The target was a bacterial VapC family toxin from a type II toxin-antitoxin system.

Target sequence: MIVLDASAAIDYLVDGGERGDWVRERLPRGAGLAAPHVIDLEVVSGLRRLLACADVTRRQAENGLTDFGELHLTRYPMTIFLDRIWRLRTMLTPYDAAYVALGEALGSPLLTTDARLQAHGHRAAIVAFPG

Starting nanobody, numbered sequentially along the chain: DVQLVESGGGSVQAGGSLRLSCAASGRKVSHLTVAWFRQAPGKEREFVVAIRATLDSTSYADSVKGRFTISVDNAKDTVYLQMNSLKPEDTAVYYCAARIGISVREEQMEYWGLGTQVTVSS

Predicted starting complex, target first:
Amino acid sequence: MIVLDASAAIDYLVDGGERGDWVRERLPRGAGLAAPHVIDLEVVSGLRRLLACADVTRRQAENGLTDFGELHLTRYPMTIFLDRIWRLRTMLTPYDAAYVALGEALGSPLLTTDARLQAHGHRAAIVAFPG
Amino acid sequence: DVQLVESGGGSVQAGGSLRLSCAASGRKVSHLTVAWFRQAPGKEREFVVAIRATLDSTSYADSVKGRFTISVDNAKDTVYLQMNSLKPEDTAVYYCAARIGISVREEQMEYWGLGTQVTVSS
Repeated sequence: MIVLDASAAIDYLVDGGERGDWVRERLPRGAGLAAPHVIDLEVVSGLRRLLACADVTRRQAENGLTDFGELHLTRYPMTIFLDRIWRLRTMLTPYDAAYVALGEALGSPLLTTDARLQAHGHRAAIVAFPG
Repeated sequence: DVQLVESGGGSVQAGGSLRLSCAASGRKVSHLTVAWFRQAPGKEREFVVAIRATLDSTSYADSVKGRFTISVDNAKDTVYLQMNSLKPEDTAVYYCAARIGISVREEQMEYWGLGTQVTVSS
């Protein structure tokens, strides 16, 4: 079981370069992927931003969204984590804290291409792209 | 750039077997979704089978389930299609195709081989 954050999901789906390949090397074969429900909106928002910046074409963004819908991913509601998310508020945004809280609860590493999630003061194992 | 080279095509009698290979270069096959499509004379190209090597996940068209098996050798960056119990209606040019991503729709494929002929006689 690996907790997948939105940055790593987007890079896996659309990035043909170093970040995307780094994620592809670390996705579990046969093991499950988990995320907070909010990942759905974060992926859409990230694809919209990449399109607006011309970092992807419309076709690439639409293919990425179709691929995301086919990714087997167990989604978790965040209501039971609100107290933990609140306690992390001085180090992490609530969006980032949701992934960390899920990783802590599942005892599962968090896969990310955003190095800022390596903040000290939580128990989640962070696997981050080194750049 | 990814290059795909098919091999293993040929002629066989109905009920026989063939094994097709698709050798990939330019990118690790473990990072790709690789699919086989086929086109019979006078017909539209159709999906046959795919493997999502990153996820170790396969998909088969209903017409080939139980007869065809896709596999990958990551060390050789080669995908194999074992075709058993061949029928005359399997006669077609078989194309290897690949993309980064999960979905296997023909219009999403980024790289294509030149194809290899498979002929199954009665």

All the structures and binding effects described here were computed, and none was measured.

Round 1 made two mutations in the nanobody's CDR3, Ser103 to Arg and Gln108 to Asp. Ser103 had hydrogen bonded to the target's Glu70 and, through its backbone, to Asp67, while Gln108 had hydrogen bonded to the target's Asn63. The pair ranked far worse, so the starting design remained the parent. Arg103 gained a salt bridge to Asp67, but Asp108 only grazed Asn63, and the binder's Ile102 lost its backbone bond to Asp67. A new charge pair apparently could not make up for a disturbed loop, though neither mutation could be blamed alone.

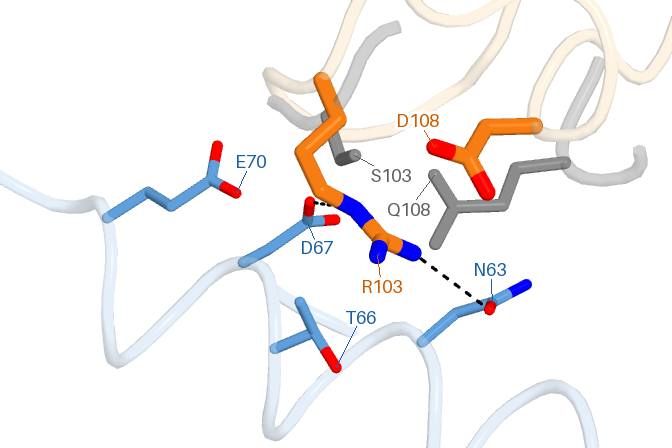
Ser103 to Arg and Gln108 to Asp, with old side chains in gray, new ones in orange, and target residues Asn63, Thr66, Asp67 and Glu70 in blue. Only one of the repeated predictions is pictured each time, with dashes for its possible hydrogen bonds; only those that persist from model to model count as bonds in the text.

Round 2 changed Arg27 to Asn in CDR1. The arginine had formed a salt bridge with the target's Asp21 and a hydrogen bond to its Gly16 backbone, while lying near the like-charged Arg24. The calculation strongly disfavored the mutation. Asn27 kept only faint contact with Asp21, suggesting that arginine's reach and charge outweighed any repulsion from Arg24.

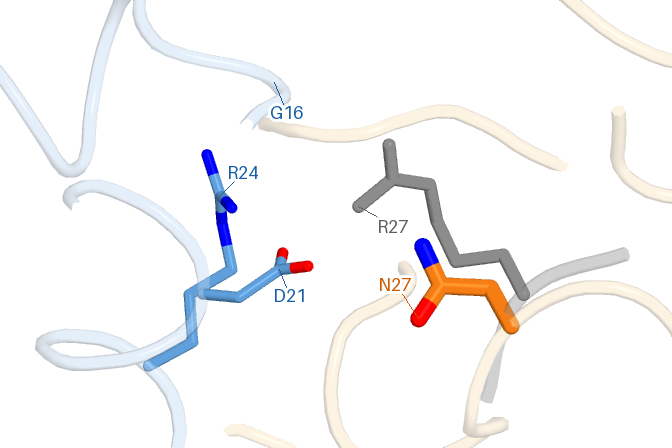
Arg27 to Asn, with target residues Gly16, Asp21 and Arg24.

Round 3 tried Ser103 to Ile by itself, replacing the residue bonded to the target's Asp67 and Glu70. This was predicted to weaken binding greatly. The complex could not be modelled reliably, leaving no new contacts to inspect. Together with round 1, it hinted that this spot beside two acidic side chains suited something small and polar.

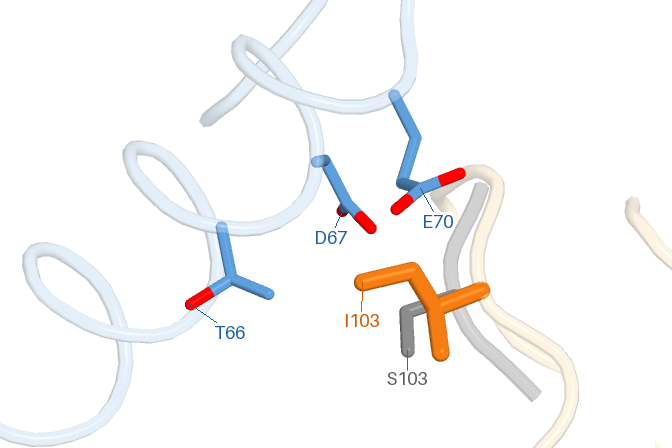
Ser103 to Ile, with target residues Thr66, Asp67 and Glu70.

In round 4 the mutation was Arg27 to Thr, again at the partner of the target's Gly16 and Asp21. It ranked far below the parent, and its placement on the target was uncertain. Threonine, like asparagine, is short and neutral, so the likeliest explanation was once more the missing long, positive side chain.

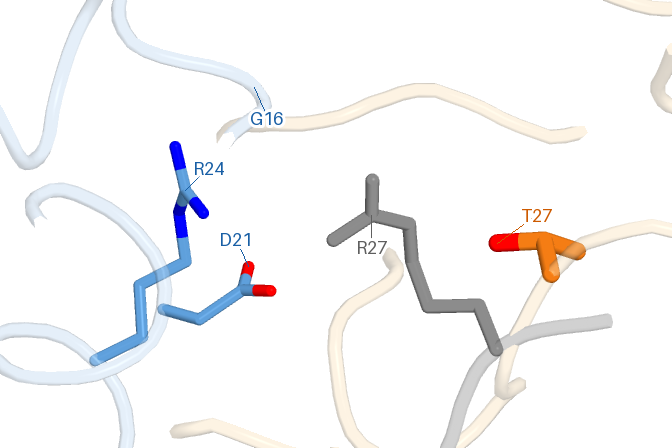
Arg27 to Thr, with target residues Gly16, Asp21 and Arg24.

Round 5 combined His31 to Tyr in CDR1 with Asp56 to Ser in CDR2. His31 had rested against the target's Asp21, Arg24 and Glu25, hydrogen bonding to both acids, whereas Asp56 had only brushed the target's Arg29. The combination ranked worse and was dropped. Tyr31 kept the same neighbors but lost the bond to Asp21, the binder's Lys28 lost its salt bridge to Glu25, and Ser56 stayed peripheral. Histidine's two ring nitrogens may have suited the paired acids better than one hydroxyl, although the mutations were not separated.

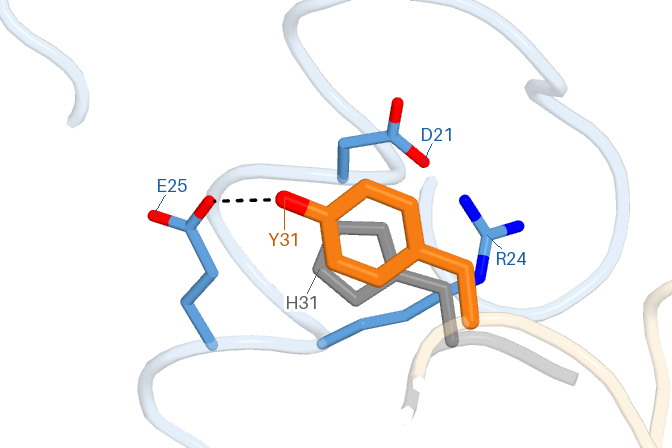
His31 to Tyr, with target residues Asp21, Arg24 and Glu25.

Round 6 paired Ala53 to Asn with Asp56 to Gly, both at CDR2 positions in marginal contact with the target's Arg29. The calculation favored this design, and it became the parent. Asn53 made a backbone hydrogen bond with Arg29, while Gly56 remained at the margin. Between them, the binder's Thr54 gained a hydrogen bond to Tyr12 and left Leu27, and its Leu55 settled against Leu71. Asparagine and glycine both tolerate unusual backbone angles, so the pair may have let the loop reseat itself.

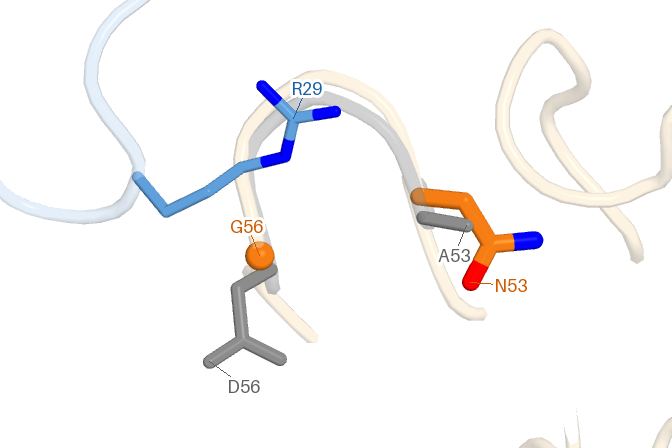
Ala53 to Asn and Asp56 to Gly, with the target's Arg29.

Round 7 changed Ile100 to Leu in CDR3, where isoleucine had made only glancing contact with the target's Tyr12, Gly16, Arg24 and Asp67. Binding was predicted to strengthen, and the mutation was carried forward. Leu100 lay firmly against Arg24. Leucine branches farther from the backbone, which probably brought its bulk within reach of the nonpolar stem of that arginine.

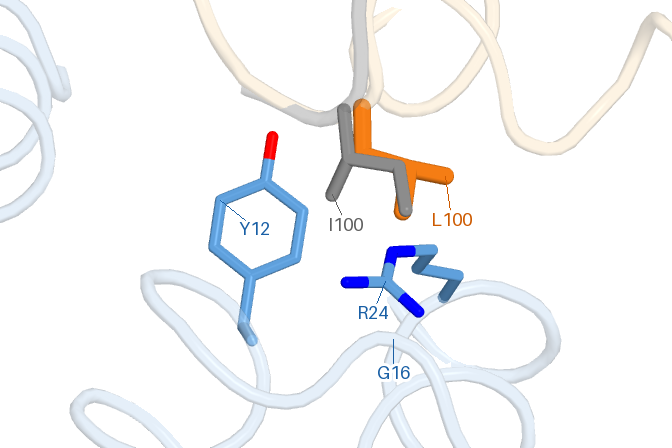
Ile100 to Leu, with target residues Tyr12, Gly16 and Arg24.

Round 8 tested Thr54 to Tyr. This CDR2 threonine had been hydrogen bonded to the target's Tyr12 and nestled against both it and Arg24. The variant ranked much worse. Tyr54 still bonded to Tyr12 but traded Arg24 for Leu27, while the binder's Leu55 came off Leu71 and its Ser103 lost the bond to Glu70. The large ring seemed to unsettle both CDR2 and CDR3.

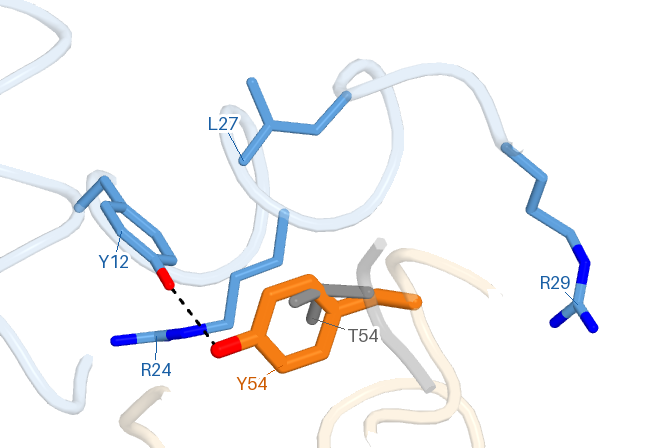
Thr54 to Tyr, with target residues Tyr12, Arg24, Leu27 and Arg29.

Round 9 made Ser30 to Asn, at a CDR1 position that had skimmed the target's Arg29. The ranking was essentially unchanged, and the parent kept its serine. Asn30 did form a hydrogen bond to Arg29, but such a bond may gain little when water can serve both partners about as well.

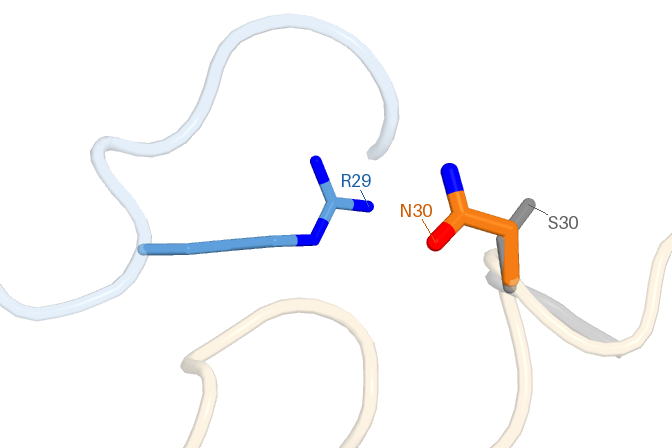
Ser30 to Asn, with the target's Arg29.

Round 10 turned to CDR3 with Ile102 to Phe. Ile102 had sat against the target's Tyr12, Asp67 and Leu71, with a backbone hydrogen bond to Asp67. A large loss of binding was predicted. Phe102 retained Asp67 and Leu71 but lost Tyr12, and the binder's Leu55 shifted from Leu71 toward Leu27 and Gly30. The flat ring probably fitted this patch poorly, and a new salt bridge from the binder's Arg105 to Glu70 did not rescue it.

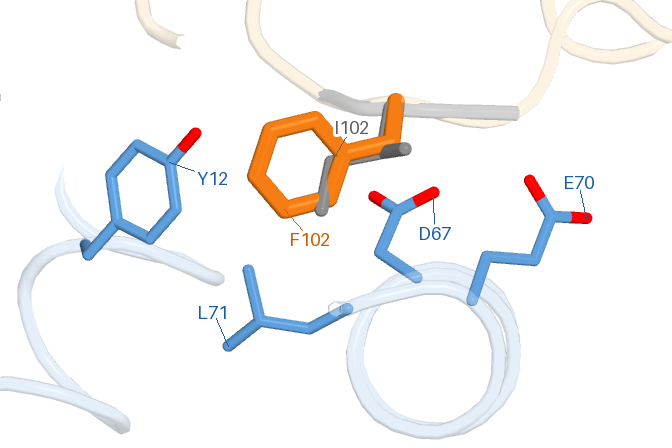
Ile102 to Phe, with target residues Tyr12, Asp67, Glu70 and Leu71.

In round 11 the mutation was Arg105 to Asn, at a CDR3 residue that had hardly reached the target's Thr66. It ranked about level with the parent and was not kept. Asn105 had no persistent contact with the target, consistent with a position contributing little.

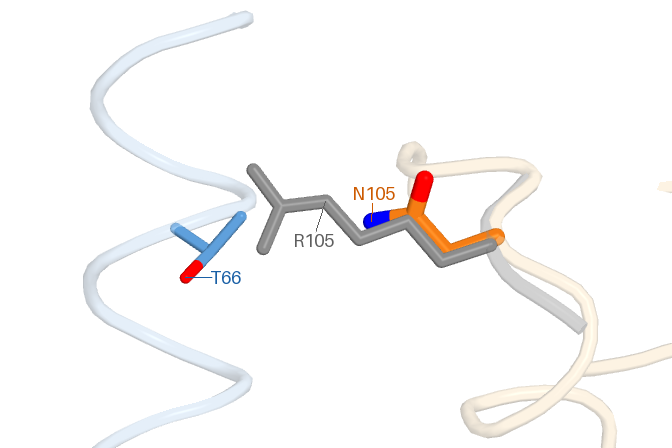
Arg105 to Asn, with the target's Thr66.

Round 12 tried Leu100 to Ser, replacing the side chain that leaned on the target's Arg24. The calculation heavily disfavored it. Ser100 scarcely met Arg24, and the binder also lost the contacts from Lys28 to Glu25 and from Leu55 to Leu71, although Ile102 and Arg105 picked up Glu70. With leucine ahead of both isoleucine and serine, this position appeared to need nonpolar bulk of a particular shape.

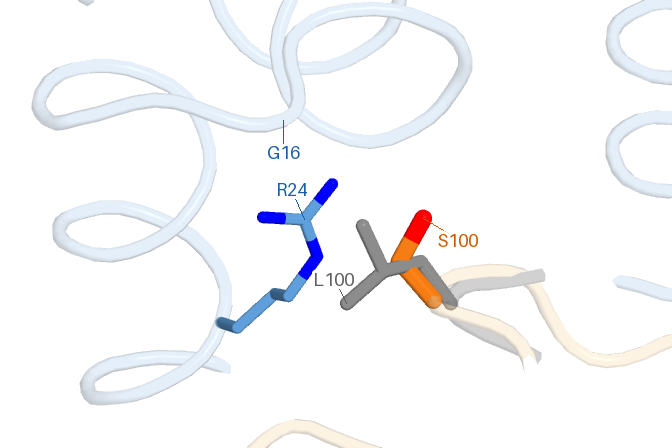
Leu100 to Ser, with target residues Gly16 and Arg24.

Round 13 changed Gln108 to Met, where glutamine had lain against the target's Asn63 and hydrogen bonded to it. This ranked better and became the new parent. Met108 spanned Asn63 and Thr66, and the binder's Ile102 added contact with Glu70, while its Glu107 gave up a backbone bond to the target's Arg59. Covering this helix with a flexible nonpolar chain was apparently worth more than the lost hydrogen bonds.

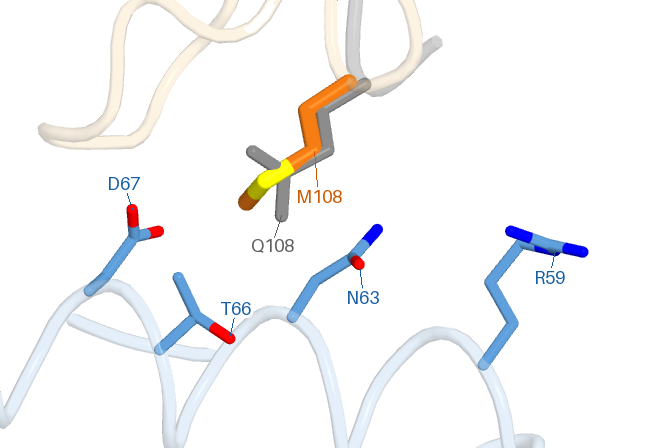
Gln108 to Met, with target residues Arg59, Asn63, Thr66 and Asp67.

Round 14 tested Arg52 to Ile in CDR2, where the arginine had only fringed the target's Glu70. Predicted binding hardly moved, so the parent stood. Ile52 made no lasting target contact, and the binder's Glu107 regained its bond to Arg59. The loose pairing of opposite charges had probably been worth little.

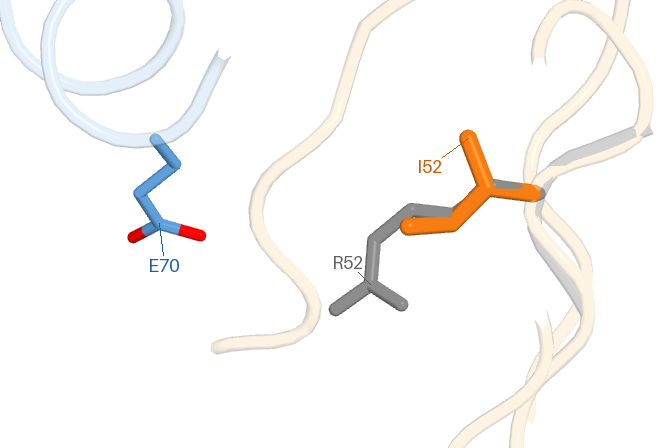
Arg52 to Ile, with the target's Glu70.

Round 15 made Lys28 to Met in CDR1, replacing the salt bridge partner of the target's Glu25. The calculation showed no real preference, and lysine was retained. Met28 only grazed Glu25, so this salt bridge seemed dispensable, perhaps because the binder's His31 also engaged that acid.

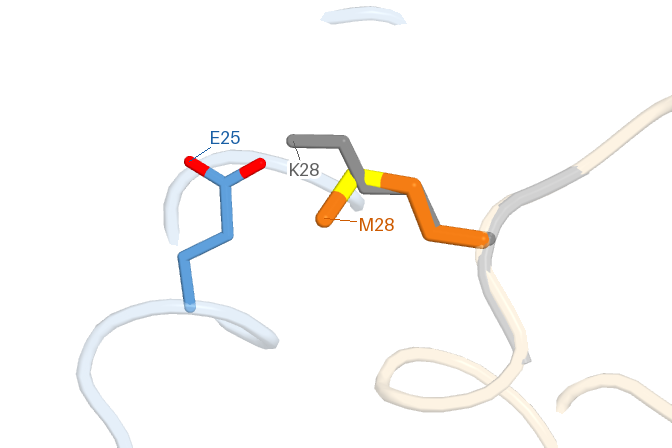
Lys28 to Met, with the target's Glu25.

Round 16 combined Gly101 to Val and Arg105 to Ile in CDR3. Gly101 had been in slight contact with the target's Asp67, and Arg105 with its Thr66 and Glu70. The pair was predicted to weaken binding and was dropped. Val101 pressed against Tyr12, Leu13 and Asp67, while Ile105 stayed peripheral. Despite some gains nearby, the binder's Ile102 lost its backbone bond to Asp67, Thr54 lost its packing with Tyr12, and Leu55 left Leu71. Crowding by valine was plausible, given the tolerance at 105 in round 11, but it was never tested alone.

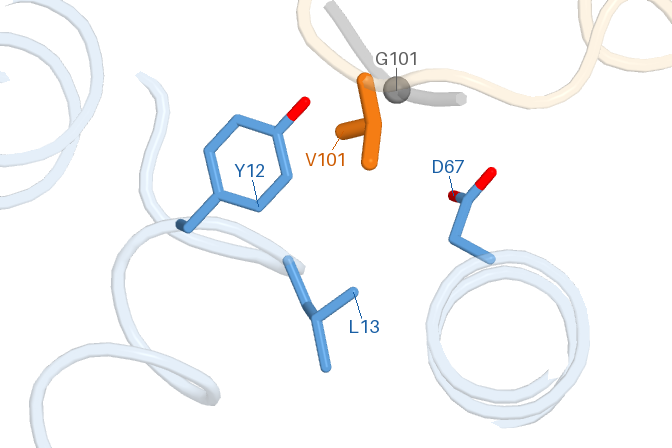
Gly101 to Val, with target residues Tyr12, Leu13 and Asp67.

The best design was the one from round 13, carrying Ala53 to Asn, Asp56 to Gly, Ile100 to Leu and Gln108 to Met. It ranked far better than the start, and its interface was predicted with confidence.

Final nanobody: DVQLVESGGGSVQAGGSLRLSCAASGRKVSHLTVAWFRQAPGKEREFVVAIRNTLGSTSYADSVKGRFTISVDNAKDTVYLQMNSLKPEDTAVYYCAARLGISVREEMMEYWGLGTQVTVSS

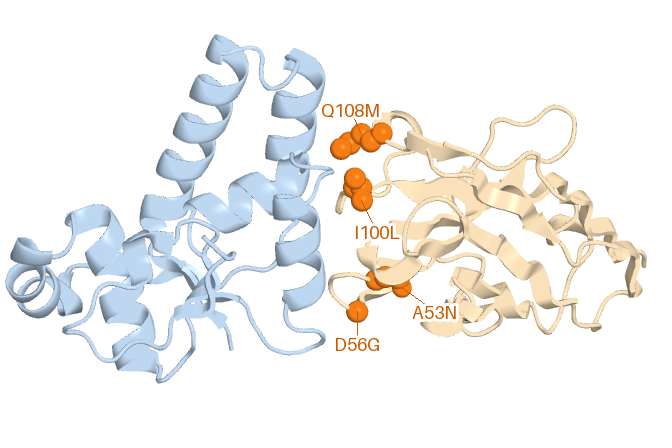
The final complex, with the target in pale blue, the binder in pale orange, and side chains that differ from the start as orange spheres.

Overall, the predictions favored a binder that met the target's acidic residues with well-placed polar groups. These were the long, positive Arg27 at Asp21, the small Ser103 at Glu70 and, less certainly, His31 across Asp21 and Glu25. The binder's Arg99 also paired with Asp67 but was never varied.

Elsewhere the calculation preferred closely fitting aliphatic side chains: Leu100 against the target's Arg24, Ile102 against Tyr12 and Leu71, and Met108 over Asn63 and Thr66. In CDR2 it favored a compact Thr54 at Tyr12, with Asn53 and Gly56 as a pair.

It disfavored aromatic rings at binder positions 54 and 102, short neutral residues at 27, serine at 100, and bulk at 103 and possibly 101. The single mutations at 28, 30, 52 and 105 made little predicted difference, and extra hydrogen bonds or salt bridges did not make up for disturbing the central contacts.